Designing a nanobody against ribosomal protein bS6

The target is small ribosomal subunit protein bS6 from Enterobacterales.

Target sequence: MRHYEIIFMVHTDQSEQVSKIIEHYTTIIKKNSGYVHRLEDWGRRQLAYPIKKLHKAHYVLMNIETSTKILEEIIQDLKLNSAILRNMILKIKSAVTEPSPMFKVKEEKNIDNGN

Starting nanobody, numbered sequentially rather than by an antibody scheme: EVQLVESGGGLVQPGGSLRLSCAASGFTSSIYEMGWFRQAPGQEREFVALIHVEFGVIDYSDSARGRFTISRDNAKNTVYLQMNSLKPEDTGVYFCAARVYNSGGGGELKYYWGQGTQVTVSS

Structure prediction before any mutation:
Amino acid sequence: MRHYEIIFMVHTDQSEQVSKIIEHYTTIIKKNSGYVHRLEDWGRRQLAYPIKKLHKAHYVLMNIETSTKILEEIIQDLKLNSAILRNMILKIKSAVTEPSPMFKVKEEKNIDNGN
Amino acid sequence: EVQLVESGGGLVQPGGSLRLSCAASGFTSSIYEMGWFRQAPGQEREFVALIHVEFGVIDYSDSARGRFTISRDNAKNTVYLQMNSLKPEDTGVYFCAARVYNSGGGGELKYYWGQGTQVTVSS
């Protein structure tokens, strides 16, 4: 079992699929004796420069623990999903469970403002 | 020995402007994100602005949006915060933060914080 951080960006036109995409990967990981240690759905974010002519994208952060074999499966699945603009996967040495400082503060303010 | 050095703080009247800089040095690894946080006396440190280096994603707190602009010079590993229309509520210590990936030792993603630069908005 190894630890990974995964970031993926979803087309804003496909934002409604984000919860299903998250559930899909969470299910794969948990069914194969893995763990999802942190999951942050950052929602739509402004881009510093256009990507495929988009100025916004839906950003998701996951910290997981899984086998190398299951990670390879996730990588292939991400590549085949046309809703995914970009992804990045980093191997890390330990679990990350604490909410990021940026996500925790943003979530509280967004809830207060009604989304 | 990663170091983040902020500069550009000072005393300014309400409605004024300041530009903060944060230079990152002393690392052999990739910077993943850089951003700005602030802390007023007796308050918790709060998010101001973020740029994700790899993806080019930018975000602002509600209080910063429309008044502050974050930007980055990729060649110099430097991030800037242009603060316009400053208000007394913006007073505090502004910290640069960077999330750095170090591939050595099996991979580590770690937050680094600068020492902070004081911004005071007062008549």

Nothing here is measured in an experiment; all structures and effects on binding are computed predictions.

Design 1. What does D59E + G107S do to the starting binder? Result: Predicted binding is weaker. In the start, binder D59 in CDR2 forms a salt bridge with target R45, and binder G107 in CDR3 shares a backbone hydrogen bond with target K93. Glutamate keeps the charge but reaches farther, while serine restricts a flexible backbone. The variant has no reliable pose, so either could be responsible.

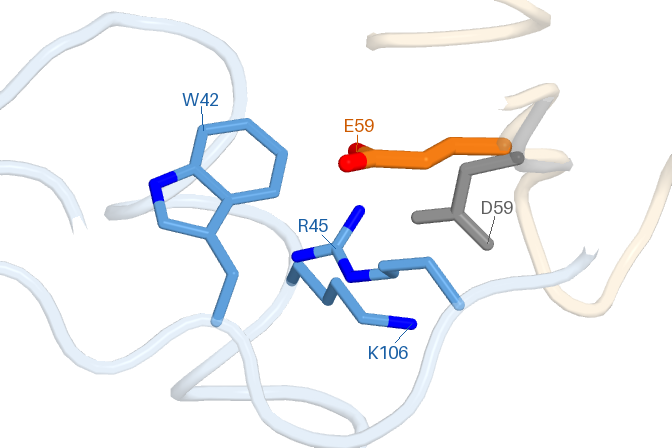
D59E overlaid on the earlier pose near target W42, R45 and K106, with the old side chain gray, the new one orange and target residues blue. Each close-up shows one of several predicted models, with close polar atoms joined by dashes; the discussion ignores those that don't recur across predictions.

Design 2. How does the start respond to Y32M + R99G? Result: Predicted binding is much weaker. Binder Y32 in CDR1 normally hydrogen-bonds to target E5 and rests against target I7, M88 and L90, while binder R99 forms a salt bridge with the same E5. The new complex is uncertain, but removing these polar partners of E5 is a plausible cost.

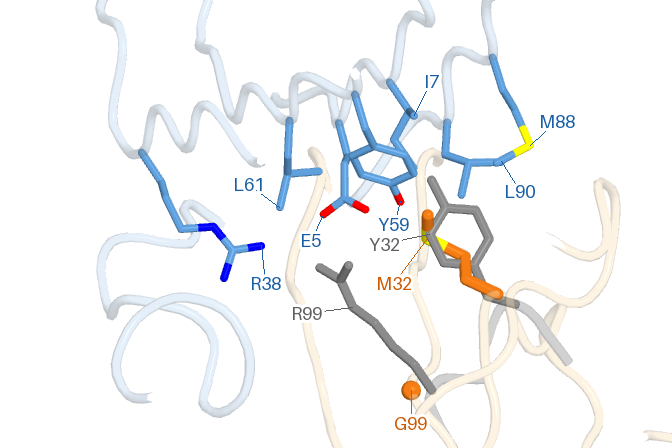
Y32M + R99G overlaid on the earlier pose near target E5, I7, R38, M88 and L90.

Design 3. What happens with D59Q + Y101M? Result: The pair weakens predicted binding. Glutamine lacks the charge that pairs binder D59 with target R45. Methionine replaces binder Y101, which lies against target L90 and hydrogen-bonds to the backbone of target K91. With no dependable structure for the variant, the cause stays open.

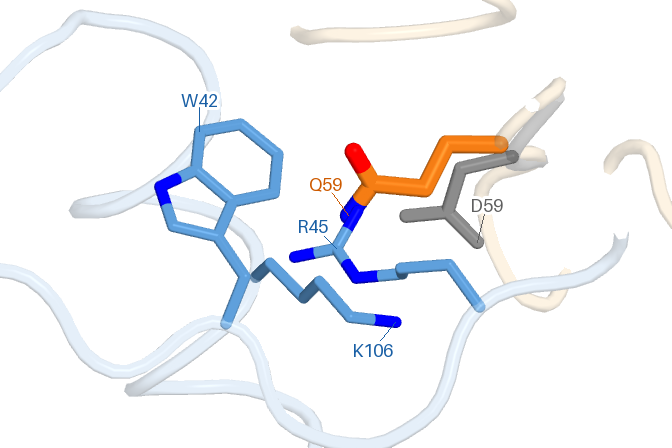
D59Q overlaid on the earlier pose near target W42, R45 and K106.

Design 4. How does V57A + L109P fare? Result: Binding is predicted to be far weaker, and the start remains the best design so far. Binder V57 ordinarily touches target M9, R45 and Y59, and binder L109 touches target E5, L90 and I92. Alanine offers less packing surface and proline may distort CDR3, though the variant cannot be placed well enough to check.

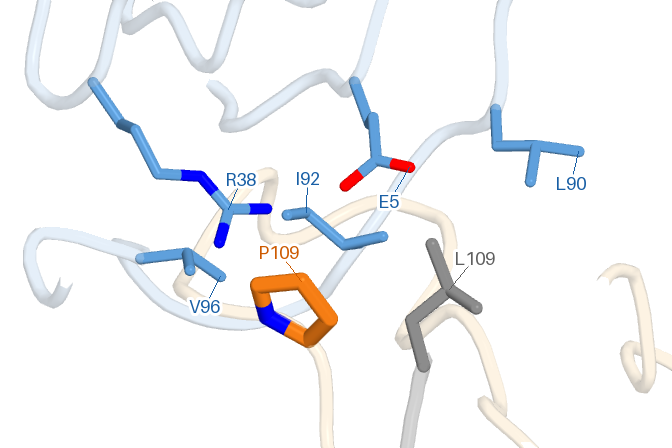
L109P overlaid on the earlier pose near target E5, L90 and I92.

Design 5. What follows from R99F + G107R? Result: Predicted binding is weaker than for the start. Phenylalanine cannot keep the salt bridge from binder R99 to target E5, although it removes a positive charge near target R38. Arginine adds bulk and like charge where binder G107 meets target K93. Both costs are inferred, since no trustworthy pose emerges.

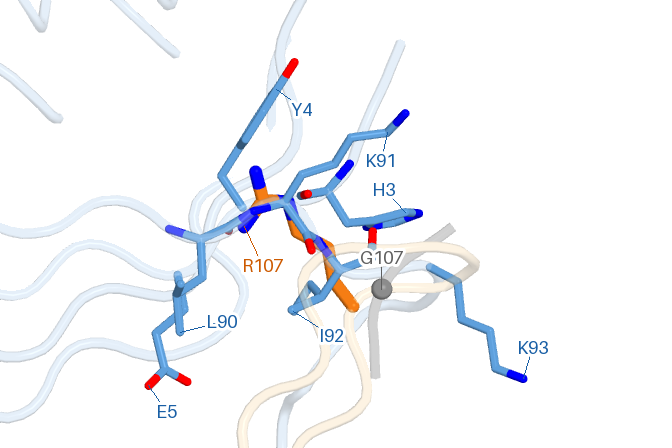
G107R overlaid on the earlier pose near target K91, I92 and K93.

Design 6. What does E54M + G56A do? Result: Predicted binding is stronger, and this becomes the best design so far. Binder M54 lies against target M88, as the glutamate did, but is a more hydrophobic neighbor. Binder A56 keeps the backbone hydrogen bond with target A48 and now also touches target Y49. Elsewhere, binder G106 gains a backbone bond with target K93, and binder L50 leaves target W42. Better nonpolar packing from either swap may explain the gain.

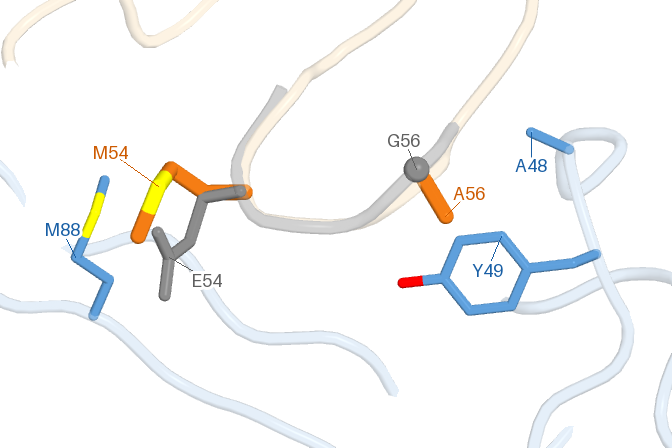
E54M + G56A beside target A48, Y49 and M88.

Design 7. What comes of adding I58V + D59N to design 6? Result: Predicted binding becomes much stronger, and both swaps carry forward. Binder I58 had bonded to the backbone of target Q46 and touched target A48; V58 instead makes a backbone hydrogen bond to target R45. Binder N59 gives up the salt bridge with R45, hydrogen-bonds to the backbone of target P101 and M102, and rests against M102. An amide can donate hydrogen bonds where aspartate cannot, which may be the advantage. The whole binder also shifts, breaking the bridge from its R99 to target E5, so neither swap earns sole credit.

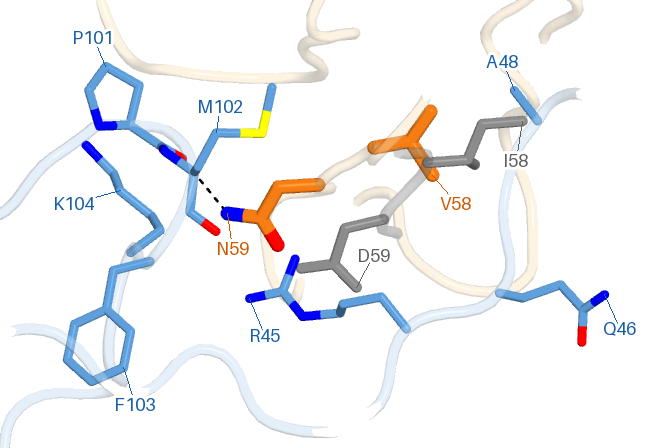
I58V + D59N beside target R45, Q46, A48, P101 and M102.

Design 8. How does V57Y + G106S compare with design 7? Result: Its predicted binding is much weaker. Binder V57 sits among target W42, R45 and Y59, where tyrosine may be too large. Serine could also disturb the backbone bond from binder G106 to target K93. The variant's own contacts are unresolved.

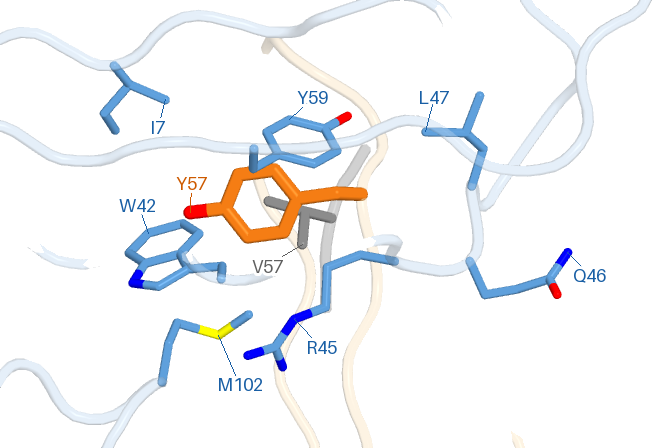
V57Y among target W42, R45, L47 and Y59.

Design 9. What is the effect of N59D + G106D? Result: Predicted binding weakens sharply. Binder D59 recovers the salt bridge with target R45 but loses the backbone bonds to target P101 and M102, and the pose moves. Binder D106 keeps its backbone bond with target K93 and adds packing there. The salt bridge seems a poor trade for the amide's bonds, though G106D may contribute.

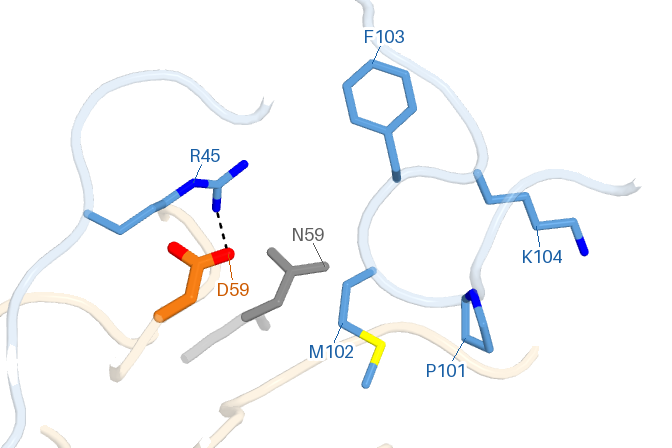
N59D beside target R45, P101 and M102.

Design 10. Where does F55P + Y101K lead? Result: Far weaker binding is predicted. Binder F55 covers a largely hydrophobic patch made of target I7, M9, Y59, R86, N87 and M88, and binder Y101 lies on target L90. The variant finds no convincing pose. Proline probably cannot fill the space the phenyl ring leaves, but the lysine's share is unknown.

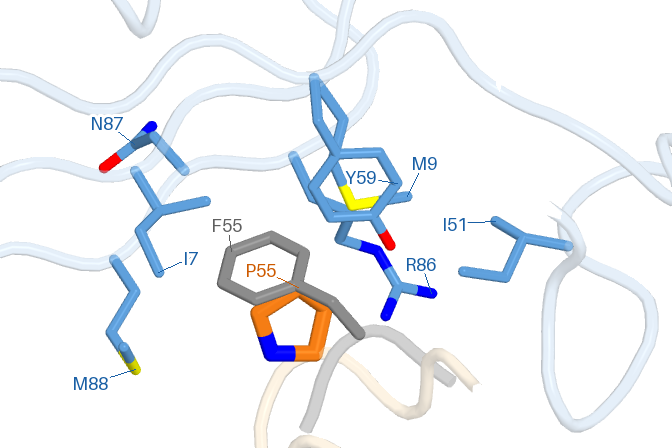
F55P beside target I7, M9, Y59, R86, N87 and M88.

Design 11. What about A56G + G106D? Result: Predicted binding is much weaker. Binder G56 still bonds to target A48, but a backbone hydrogen bond replaces alanine's packing against target Y49. Binder D106 trades its backbone bond with target K93 for packing there and a salt bridge with target K91, while binder V57 leaves target W42. The losses apparently outweigh the new charge pair.

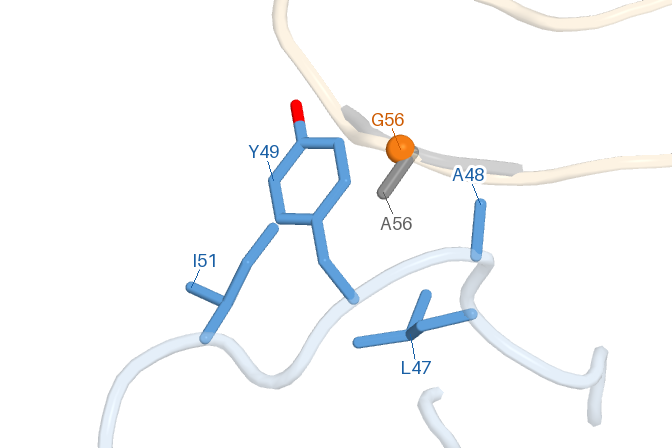
A56G beside target L47, A48, Y49 and I51.

Design 12. How does the binder take E33R + G106A? Result: Predicted binding weakens greatly. Binder E33 only grazes target M102, and binder G106 bonds to the backbone of target K93. A long, oppositely charged arginine may not fit, or CDR3 may need glycine's flexibility. The old contacts do not settle this, and the new ones are uncertain.

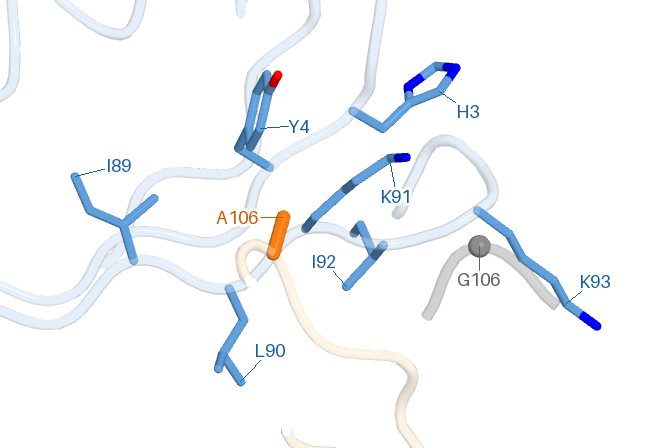
G106A overlaid on the earlier pose near target K91, I92 and K93.

Design 13. What does L50I + N59D bring? Result: Binding is predicted to be much weaker. Binder I50 keeps leucine's contact with target M102 but loses target P101. Binder D59 pairs with target R45 and still touches M102, yet no longer hydrogen-bonds to that loop's backbone. As in design 9, this suggests that the amide matters, although isoleucine's branching may also hurt.

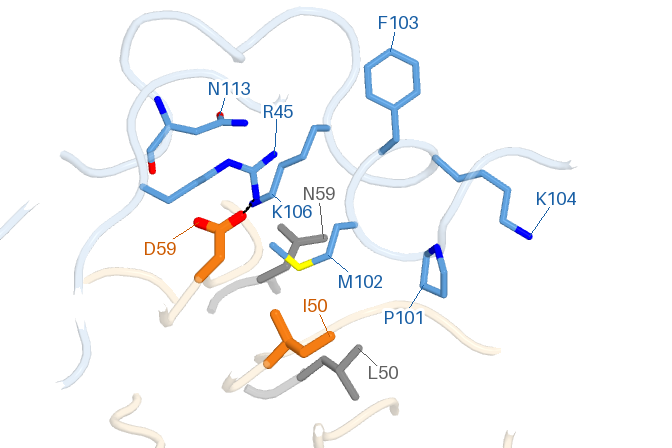
L50I + N59D beside target R45, P101 and M102.

Design 14. What happens with N59D + G107P? Result: Predicted binding is far weaker. Aspartate removes the amide that links binder N59 to target P101 and M102. Proline has no backbone NH and is rigid, which could disrupt the bond from binder G107 to target K93. No reliable pose is available to confirm either reading.

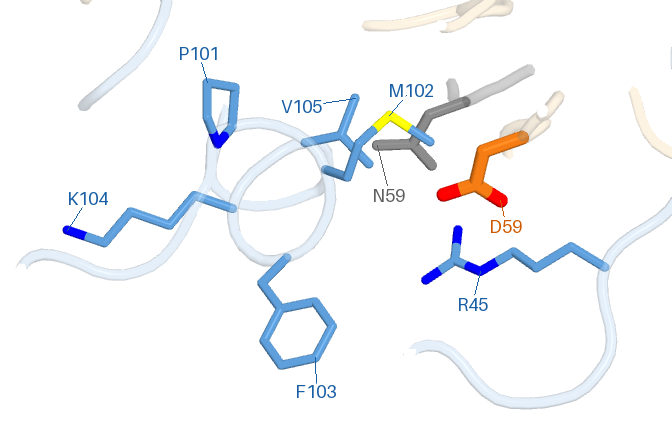
N59D beside target R45, P101, M102 and F103.

Design 15. How does H52M + M54D fare? Result: Predicted binding is about the same, so design 7 stays the best design so far. Binder M52 keeps histidine's contact with target I7 and adds target W42. Binder D54 retains a backbone hydrogen bond to target R86 but loses target M88, and binder A56 picks up target I51. The gains and the loss may cancel, or each may matter little.

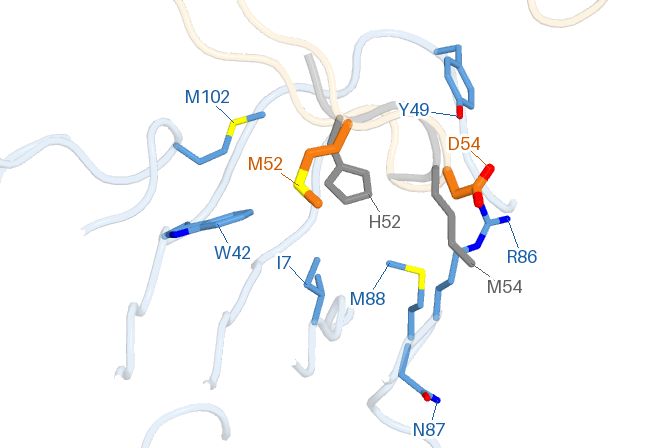
H52M + M54D beside target I7, W42, R86 and M88.

Design 16. What is the effect of L50M + Y101D? Result: Predicted binding strengthens, making this the best design so far. Binder L50 had touched target P101 and M102; the flexible M50 spans target W42 and M102. Binder D101 loses tyrosine's contacts with target L90 and K91 and makes no lasting replacement. As the pose shifts, binder framework residue F37 settles against target P101 and M102, while some hydrogen bonds go, including that from binder N59 to target P101. Better packing around target M102 may outweigh the losses, but the swaps are not tested apart.

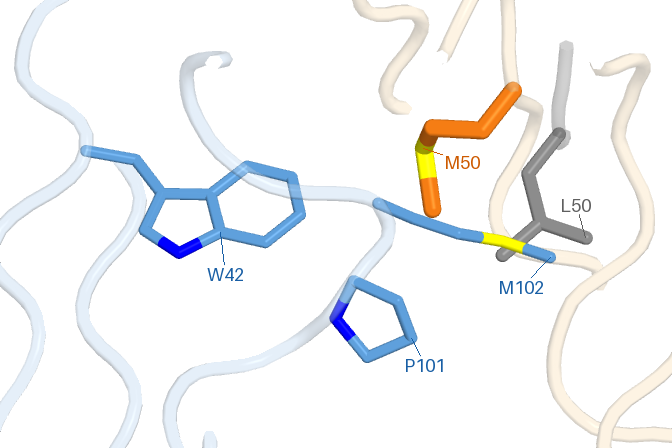
L50M beside target W42, P101 and M102.

Design 17. What does A56Y + N59D do to design 16? Result: It makes predicted binding much weaker. Binder Y56 keeps alanine's contacts with target A48 and Y49 and reaches target I51. Binder N59 had hydrogen-bonded to target R45 and the backbone of target M102, whereas D59 engages only R45, through packing and a salt bridge. Given the earlier designs, N59D is the likelier cause.

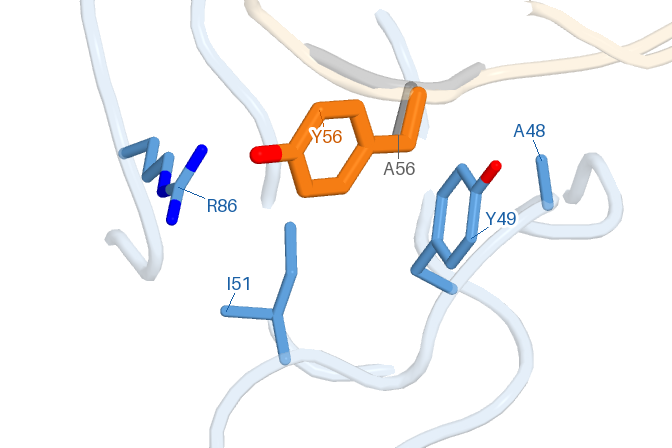
A56Y beside target A48, Y49, I51 and R86.

Design 18. How does V57W + Y111V compare? Result: Much weaker binding is predicted. Binder V57 nestles among target M9, W42, R45 and Y59, and binder Y111 lies against target P101 and M102. Tryptophan may overfill the first site and valine may fall short of the second, though the variant's placement is uncertain.

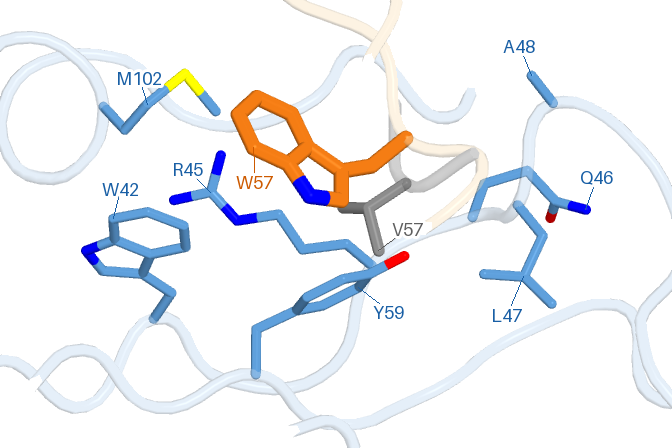
V57W among target W42, R45, L47 and Y59.

Design 19. What follows from M54E + V57I? Result: Predicted binding is essentially unchanged, and neither swap is kept. Binder E54, like methionine, touches target M88 and makes a backbone bond to target R86. Binder I57 keeps valine's contacts and adds target L47, suggesting room for a slightly larger aliphatic side chain.

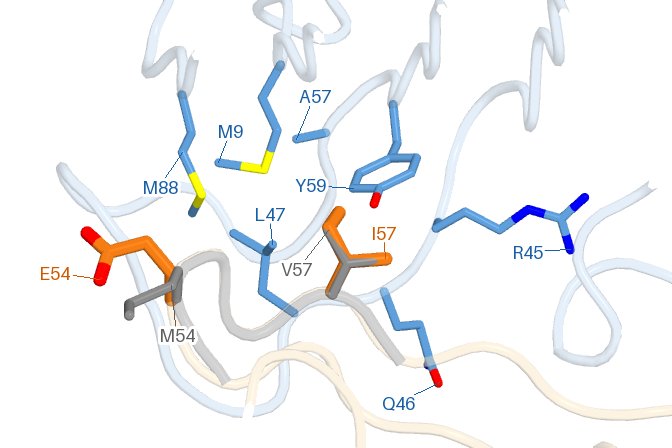
M54E + V57I beside target M9, R45, L47, Y59 and M88.

The best design overall is design 16, which carries L50M + E54M + G56A + I58V + D59N + Y101D. Its predicted binding is much stronger than that of the start, and its interface is modelled with confidence.

Final sequence: EVQLVESGGGLVQPGGSLRLSCAASGFTSSIYEMGWFRQAPGQEREFVAMIHVMFAVVNYSDSARGRFTISRDNAKNTVYLQMNSLKPEDTGVYFCAARVDNSGGGGELKYYWGQGTQVTVSS

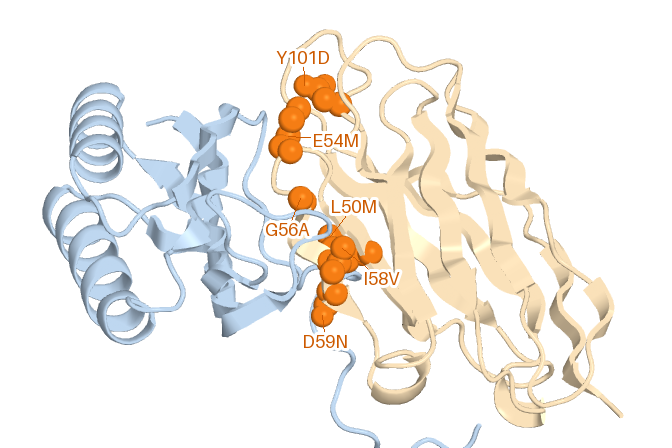
The whole final complex, with the target pale blue, the binder pale orange and side chains that differ from the start as orange spheres.

The predictions favor an interface carried by CDR2. They point to aromatic binder F55 over target I7, M9 and M88, alanine at binder 56 against target Y49, and valine or isoleucine at binder 57 beside target W42 and Y59. Binder A56 and V58 pair with the backbone of target A48 and Q46. The most consistent preference is for neutral asparagine at binder 59, linking target R45 to the backbone of target M102. Hydrophobic binder F37, F47, M50 and Y111 surround that methionine, and a glycine-rich CDR3 meets target K93. Binder positions 52, 54 and 101 appear more tolerant.

The predictions argue against aspartate at binder 59 despite its salt bridge, large aromatics at 57, proline at 55, 107 or 109, and replacing the glycines at 106 and 107. They also favor keeping binder Y32, E33 and R99. Because every swap comes paired with another, these preferences for single positions remain inferences.